# A minibinder against mannose-1-phosphate guanylyltransferase

The binder covers a surface where a helix lies beside the edge of a β-sheet, with loops and another helix at the rim. The target is mannose-1-phosphate guanylyltransferase from a Gammaproteobacteria bacterium.

Target sequence: MKAFMLAAGKGKRLLPFTEDNPKPLIKVGGISLIEHNLLSLRKSNIEEVVINLHHFGEKIINLLGDGSRYGMKISYSIEEELLGTGGGINKALHHFDEPFIVLSGDTWSQFNMEYLSLDPDVLAHMVLVPNPESNFEGDVALVDGRVKVNKTLDQYTFSGISILSPELFINKEVEKFELWKDLLMPATEADLVSGEIYHGNFKNLNTLEDVEKLDCILSEE

Starting binder, 67 residues: QKKDSDSGDFFDSIAKDDGVDEDDAEEVTEEFFKQLAKNNKNGDVSAEEIQKKFKEFLEERRERRRQ

In silico complex, binder last:
């Protein structure tokens, strides 16, 4: 199992913090958020990751190197121009012959990815969470293990963790596009996206308060 | 130098070994990354390839500074 980590954007705004420091490099519990995500991959027995870079890419490479310090083999996909979440993965798609994990570099969770797999009849599987305060309305519904775009059903929030088939990207050019809008939503409408709900610890770090709360929790240990 | 053992100093250690002034290291590394991003046609680089290209970049930088 290989993974792709989204790290090319500035991250969601943590103004005023993100003007001078990229969100993946913000420290919580003594290490950066991106290091937490690498350790989460390693704990899930995932040893190979592709990280896309654009903003502050030199700082990320300087910190992470070849990844051996984390028990990881890191390959970098450097984007001269931002390609969006879908375009960034598609540019690096030659790394992946089989279903692969995608995670966002701007979230934190204790989710164990080790047993994630993709059923043959779907092209993607999304890990969902109960709606946090920052996203009360949620993103999608889940019915009998299938993701649905239906606002009349109970909503859940996408965690940023998924497993994707390389076939999801068939006939896509190397260009700017978004993973949800341009690939996952059409696949969901075609009933080709499965999902599950994770009820454990998950944080989307959108504010200074979010960072401080998590830092307090991790520092108490 | 505790930075060399735990701080994630992939570029900083190479620049130091090449004799780049510590005050210049961040700017030199940022310049290299911009060049790497512009010249990388498929965007796919390993840490080993980055290290090789950075050492070549520093060699070219030294050559320009002698002239």
């Amino acid at each position: 199992m290989k993974a792709f980590m989204l790290a090319a954007g500035k991250g969601k705004r943590l103004l005023p913090f993100t003007e001078d420091n990229p969100k993946p490099l913000i420290k919580v519990g003594g290490i950066s958020l991106i290091e937490h995500n690498l350790l989460s991959l390693r704990k899930s027995n995932i040893e190979e990751v592709v990280i896309n870079l654009h903003h502050f890419g030199e700082k990320i490479i300087n910190l992470l190197g070849d990844g051996s310090r984390y028990g990881m083999k890191i390959s970098y996909s450097i984007e001269e121009e931002l390609l969006g979440t879908g375009g960034g993965i598609n540019k690096a798609l030659h790394h992946f012959d089989e279903p692969f994990i995608v995670l966002s570099g701007d979230t934190w969770s204790q989710f164990n990815m080790e047993y994630l797999s993709l059923d043959p009849d779907v092209l993607a599987h999304m890990v969902l969470v109960p709606n946090p305060e920052s996203n009360f309305e949620g993103d999608v519904a889940l019915v009998d293990g299938r993701v649905k775009v239906n606002k009349t059903l109970d909503q859940y929030t996408f965690s940023g963790i998924s497993i994707l088939s390389p076939e999801l990207f068939i006939n896509k050019e190397v260009e700017k596009f978004e993973l949800w809008k341009d690939l996952l939503m059409p696949a969901t409408e075609a009933d080709l996206v499965s999902g599950e709900i994770y009820h454990g610890n998950f944080k989307n770090l959108n504010t200074l308060e979010d960072v401080e709360k998590l830092d307090c929790i991790l520092s108490e240990e | 130098q505790k930075k060399d053992s735990d701080s994630g100093d992939f570029f900083d250690s190479i620049a130091k070994d090449d004799g780049v002034d510590e005050d210049d290291a961040e700017e030199v590394t940022e310049e290299f990354f911009k060049q790497l991003a512009k010249n990388n046609k498929n965007g796919d680089v390993s840490a080993e390839e980055i290290q090789k290209k950075f050492k070549e970049f520093l060699e070219e930088r030294r050559e320009r500074r002698r002239q």

All structures and effects described here come from computation, not from experiment. Each step changes the parent sequence, meaning the best binder design so far.

## The target helix and its surroundings

Step 1 combines F11N and D44Q. Binder F11 lies against target E58, I61 and N62, while binder D44 hydrogen-bonds to target H94 and H95. Against the parent sequence, the pair is predicted to leave a far poorer binder. No reliable pose emerges. Losing a hydrophobic ring may hurt, but either change could be responsible.

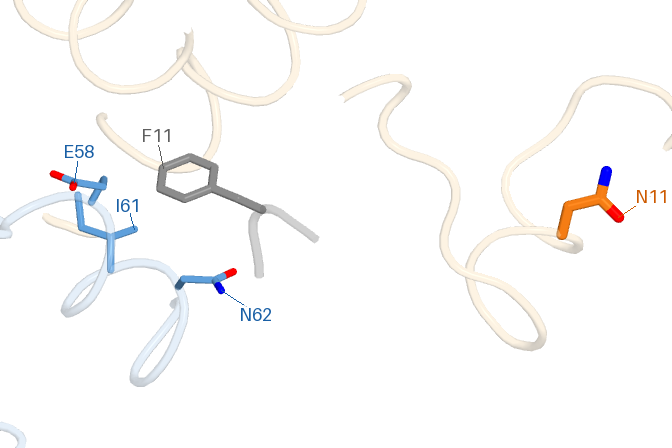
F11N overlaid on the parent's pose, with the old side chain gray, the new one orange, and target E58, I61 and N62 blue. These views use one predicted model apiece and draw its polar contacts as dashes; the discussion ignores those that don't recur across predictions.

Step 2 makes E30L and A47V. Binder E30 sits against the like-charged target E58, and binder A47 touches target D66. The variant is predicted to bind much more loosely. Binder L30 finds no lasting contact, and V47 meets target G65, D66 and Y76. The pose moves, taking binder F10 off target I61, perhaps because valine needs extra room.

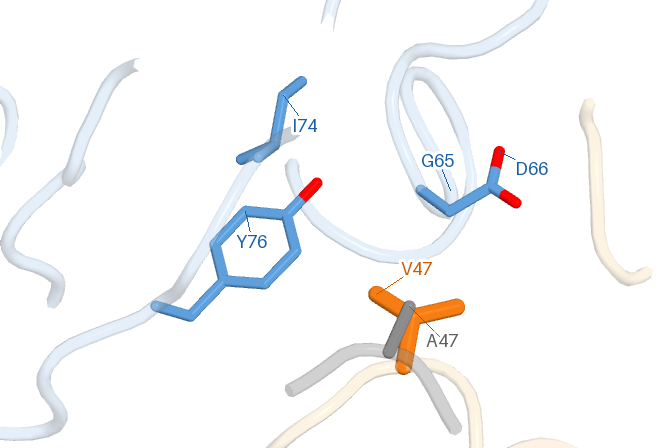
A47V beside target G65, D66, I74 and Y76.

Step 3 tries A37L and K38R in the binder's second helix, where A37 grazes target I78 and E80, and K38 rests on E80. The computed effect on binding is detrimental. Binder L37 reaches target E58 and I78, while R38 has no steady partner. The binder shifts and its F10 leaves target I61, which may outweigh the new packing.

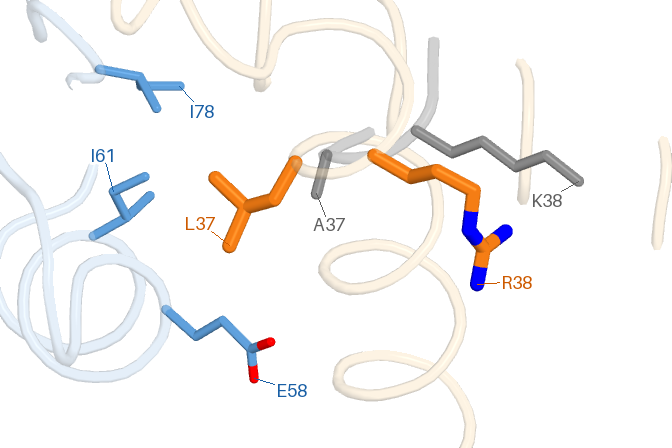
A37L and K38R near target E58, I61 and I78, with the old binder overlaid on the new pose.

Step 4 pairs F10L with K38A. Binder F10 covers target I61, N62 and G65, and binder K38 touches target E80. Compared with the parent sequence, a far poorer binder is expected. The model cannot place it with confidence. Leucine may not replace a flat ring beside the target's glycine, though the lysine is lost too.

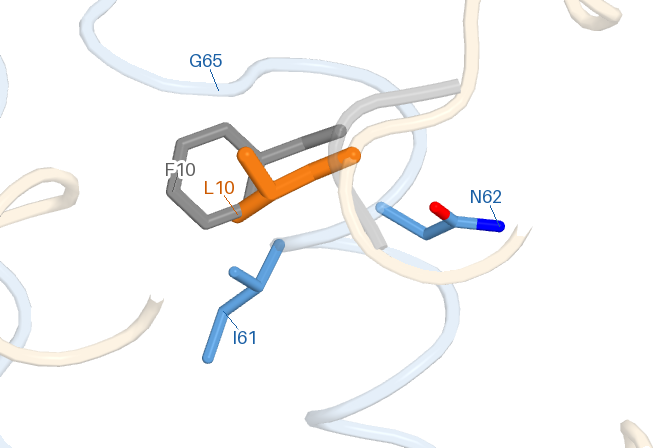
F10L with target I61, N62 and G65.

## The strand edge and the adjoining hydrophobic patch

Step 5 makes D44E, lengthening the binder loop residue that hydrogen-bonds to target H94 and H95. The variant is predicted to hold the target far more loosely, and it has no dependable pose. The charge is the same, so side-chain reach or the loop's preferred shape probably matters.

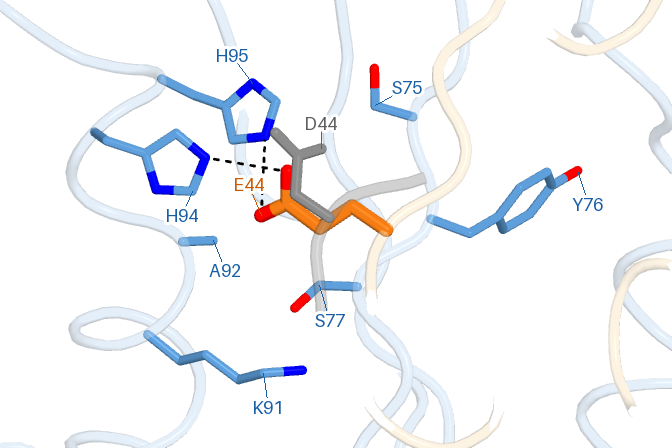
D44E among target S77, K91, H94 and H95.

Step 6 introduces L36F and A47L, where binder L36 contacts target I78 and binder A47 contacts target D66. The predicted effect is strongly detrimental. No convincing complex forms in the model. Both side chains grow, so crowding at either site is plausible.

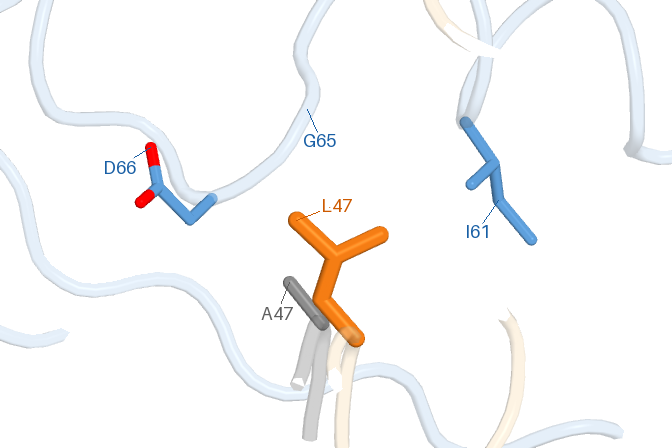
A47L near target I61, G65 and D66.

Step 7 is G43Q. Binder G43 pairs backbone to backbone with target I78 on the strand edge. Against the parent sequence, the change is predicted to leave a much poorer binder. Its placement is uncertain, so no contacts explain the loss, though glutamine may suit this loop badly.

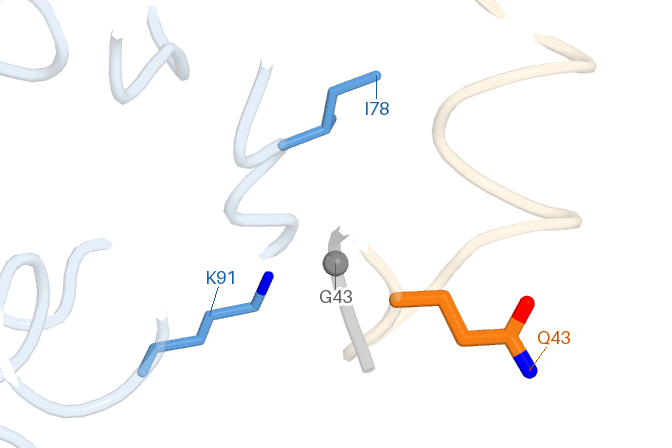
G43Q beside target I78 and K91.

Step 8 makes F33H. The ring of binder F33 sits between the target's helix and sheet, against L53, G57, E58, I61 and I78. Modelled binding is far looser, with no trustworthy pose. A smaller, polar ring probably makes a poor partner for this largely hydrophobic patch.

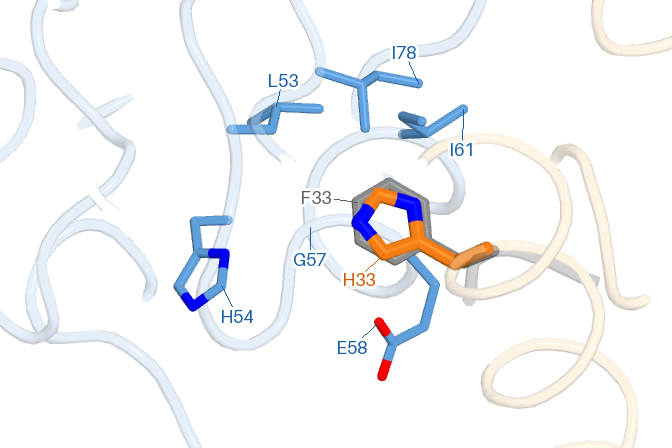
F33H among target L53, G57, E58, I61 and I78.

Step 9 combines D9G and G43A, at binder residues whose backbones bond to target N62 and I78 respectively. The computed effect is very unfavorable. Both new residues only brush the target, and in the shifted pose binder F10 stops packing against target I61 and N62. Losing backbone anchors at both sites may be the cause.

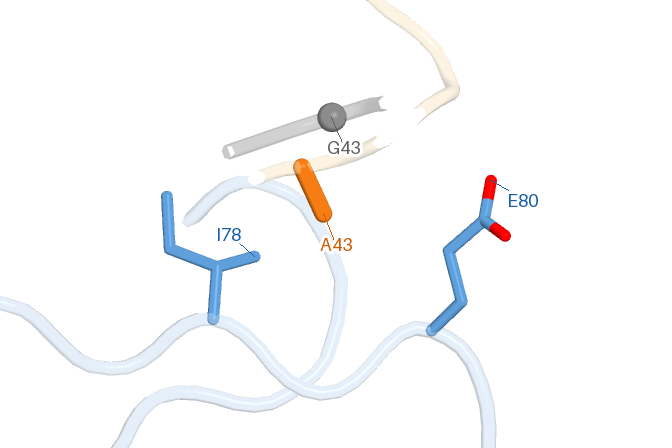
G43A near target I78 and E80, with the old binder overlaid on the new pose.

## Around target N62

Step 10 makes D12L and G43H. Binder D12 hydrogen-bonds to target N62 through both backbone and side chain, and binder G43 pairs with target I78. Against the parent sequence, binding is predicted to be about unchanged, and the parent stays. Binder L12 keeps the backbone bond and leans on target N62, while H43 skims target K91. Glycine at 43 is thus apparently dispensable in this combination, although the changes could offset each other.

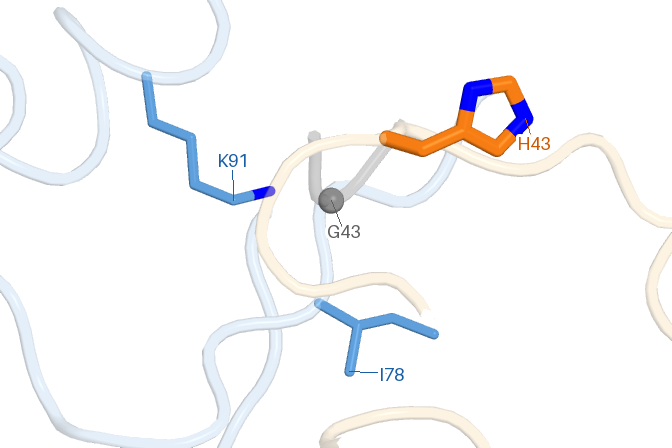
G43H with target I78 and K91.

Step 11 tries D12T alone, replacing the same aspartate that bonds to target N62. The variant is predicted to bind more tightly and becomes the parent sequence. Binder T12 keeps both kinds of bond, while binder G43 loses its bond to target I78. The contacts do not explain the gain. Threonine may help by keeping a short hydrogen-bonding group without a charge.

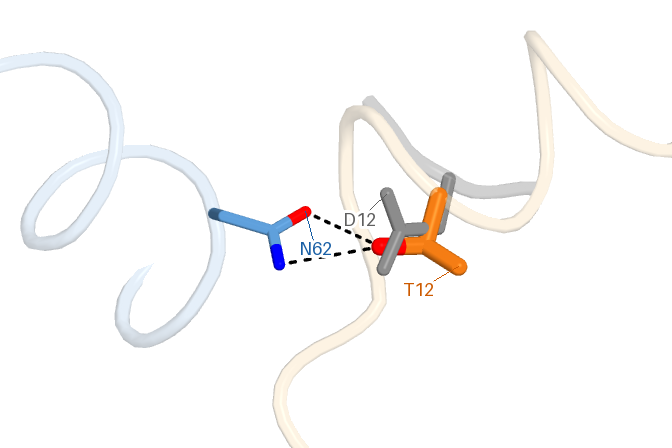
D12T beside target N62.

Step 12 is F10R, replacing the binder ring that covers target I61, N62 and G65. The predicted effect on binding is severely detrimental, and no clear pose remains. A flexible, charged side chain probably cannot reproduce the ring's nonpolar packing.

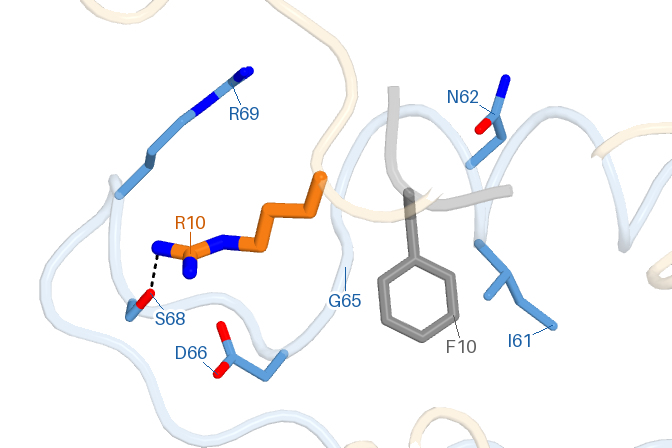
F10R near target I61, N62, G65 and R69.

Step 13 makes Q1N and S5Y in the binder's N-terminal tail, where neither residue regularly touches the target. Relative to the parent sequence, a far poorer binder is predicted. The new residues also lack steady contacts, yet the pose moves, binder D9 loses its backbone pairing with target N62, and binder F10 leaves target I61. The contacts offer no cause for this shift.

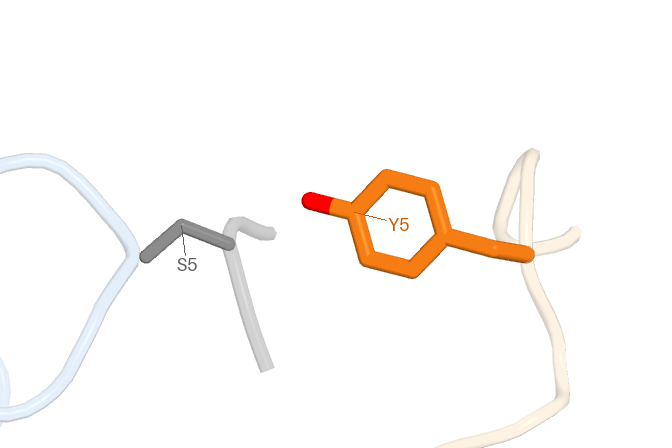
S5Y, with the old binder overlaid on the new pose and no target residue near enough to draw.

Step 14 combines D6G and F11L. Binder D6 grazes target L63, and binder F11 lies on target E58, I61 and N62. The variant is expected to bind more tightly, and both changes are carried forward. Binder L11 packs against target I61 and keeps its backbone bond to N62, while binder G6 only brushes target K27 and L63. Binder I50 also regains contact with target I61. A smaller hydrophobe may let the helices settle, but the glycine could contribute too.

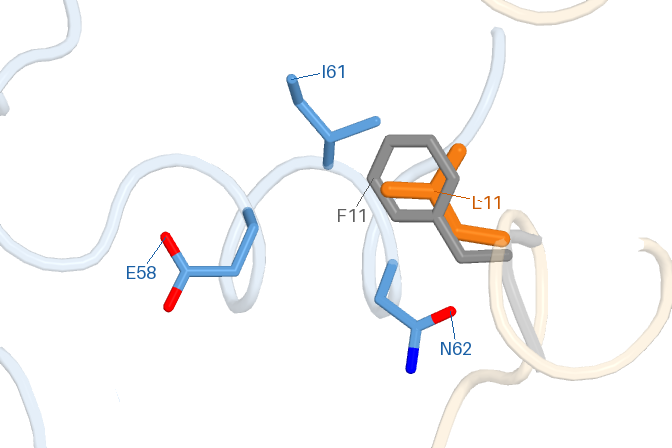
F11L against target E58, I61 and N62.

## Across the helix and strand

Step 15 pairs T12Q with K38Y. Binder T12 hydrogen-bonds to target N62, and binder K38 rests on target E80. The modelled effect on binding is detrimental. Binder Q12 keeps the backbone bond but loses the side-chain one, and Y38 scarcely reaches target E80. Leucine at 12 also lacked that bond with no net cost, so its loss may not be the whole reason.

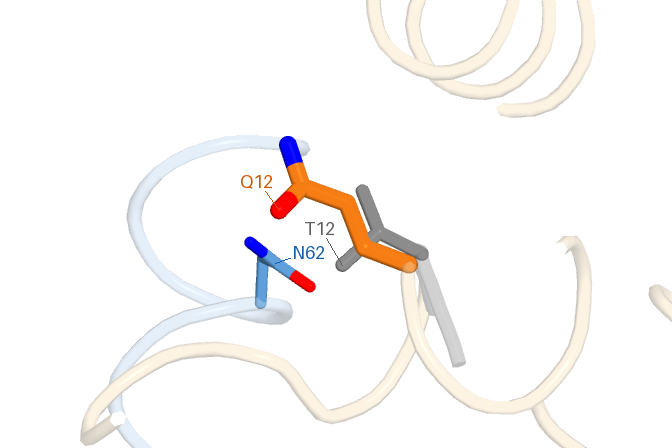
T12Q beside target N62.

Step 16 makes F33R, at the binder ring seated among target L53, I61 and I78. Against the parent sequence, it is predicted to leave a far poorer binder, with no reliable placement. As with histidine, the likely problem is a polar group in a hydrophobic site.

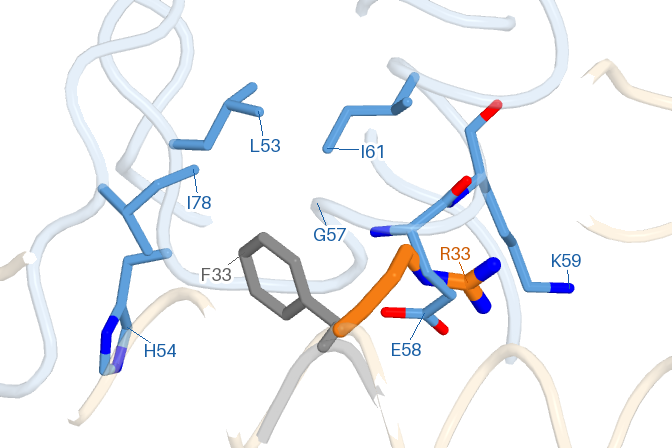
F33R overlaid on the parent's pose, near target L53, E58, I61 and I78.

Step 17 introduces S7Y and T12N. Binder S7 lightly touches target L63 and R69, and binder T12 bonds to target N62. Predicted binding is much looser. Binder Y7 gains a backbone bond with target L63 and N12 keeps threonine's bonds, but binder G8 loses its bond to target N62. The tail may be rearranged, though these contacts hardly explain so large a drop.

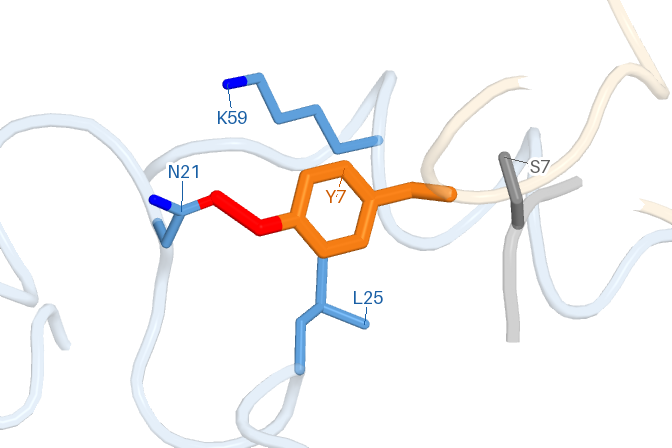
S7Y near target N21, L25 and K59, with the old binder overlaid on the new pose.

Step 18 makes D44I and V45F. Binder D44 touches target S77 and bonds to H94 and H95, while the backbone of binder V45 pairs with target Y76. The computed effect on binding is favorable, and both changes are kept. Binder I44 lies against target S77, K91, A92 and H95, and binder F45 retains the backbone pairing while covering target I78. The added nonpolar contact plausibly outweighs the lost histidine bonds and the lost links from binder E26 and K38 to target K59 and E80. Neither change can be credited alone.

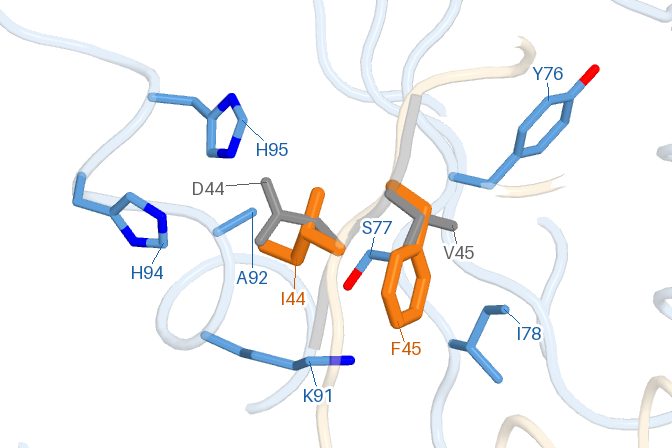
D44I and V45F with target Y76, S77, I78, K91, A92 and H95.

## The whole interface

The best design carries D6G, F11L, D12T, D44I and V45F. It is predicted to bind far better than the starting binder, with a confidently modelled interface.

Final sequence: QKKDSGSGDFLTSIAKDDGVDEDDAEEVTEEFFKQLAKNNKNGIFSAEEIQKKFKEFLEERRERRRQ

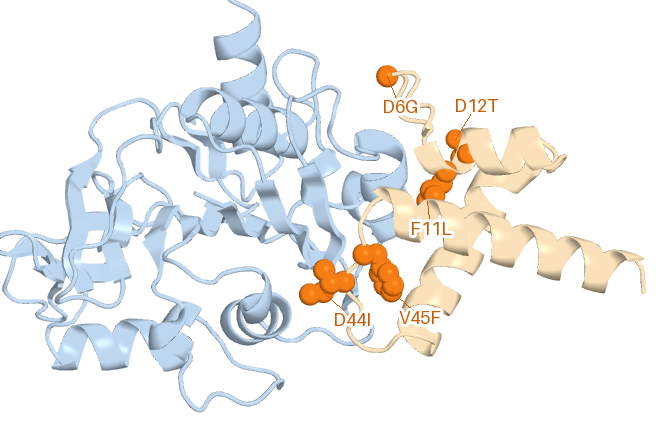
The final complex, with the target pale blue, the binder pale orange, and side chains that differ from the start as orange spheres.

The predictions favor hydrophobic cover for target I61 and I78, flanked by backbone hydrogen bonds. Binder F10 and F33 supply the central rings, supported by L11, L36 and I50. On one side, the backbone of binder residues 8 to 12 bonds to target N62, with threonine preferred at 12. On the other, binder residues 43 and 45 pair with the target strand at I78 and Y76, and the nonpolar combination of I44 and F45 is favored.

The predictions disfavor histidine or arginine at binder position 33, arginine at 10, glutamate at 44 and glutamine at 43. Larger residues at 47 also fare badly, though only tested alongside other changes. New contacts are not expected to pay off when the pose shifts and binder F10 comes away from target I61.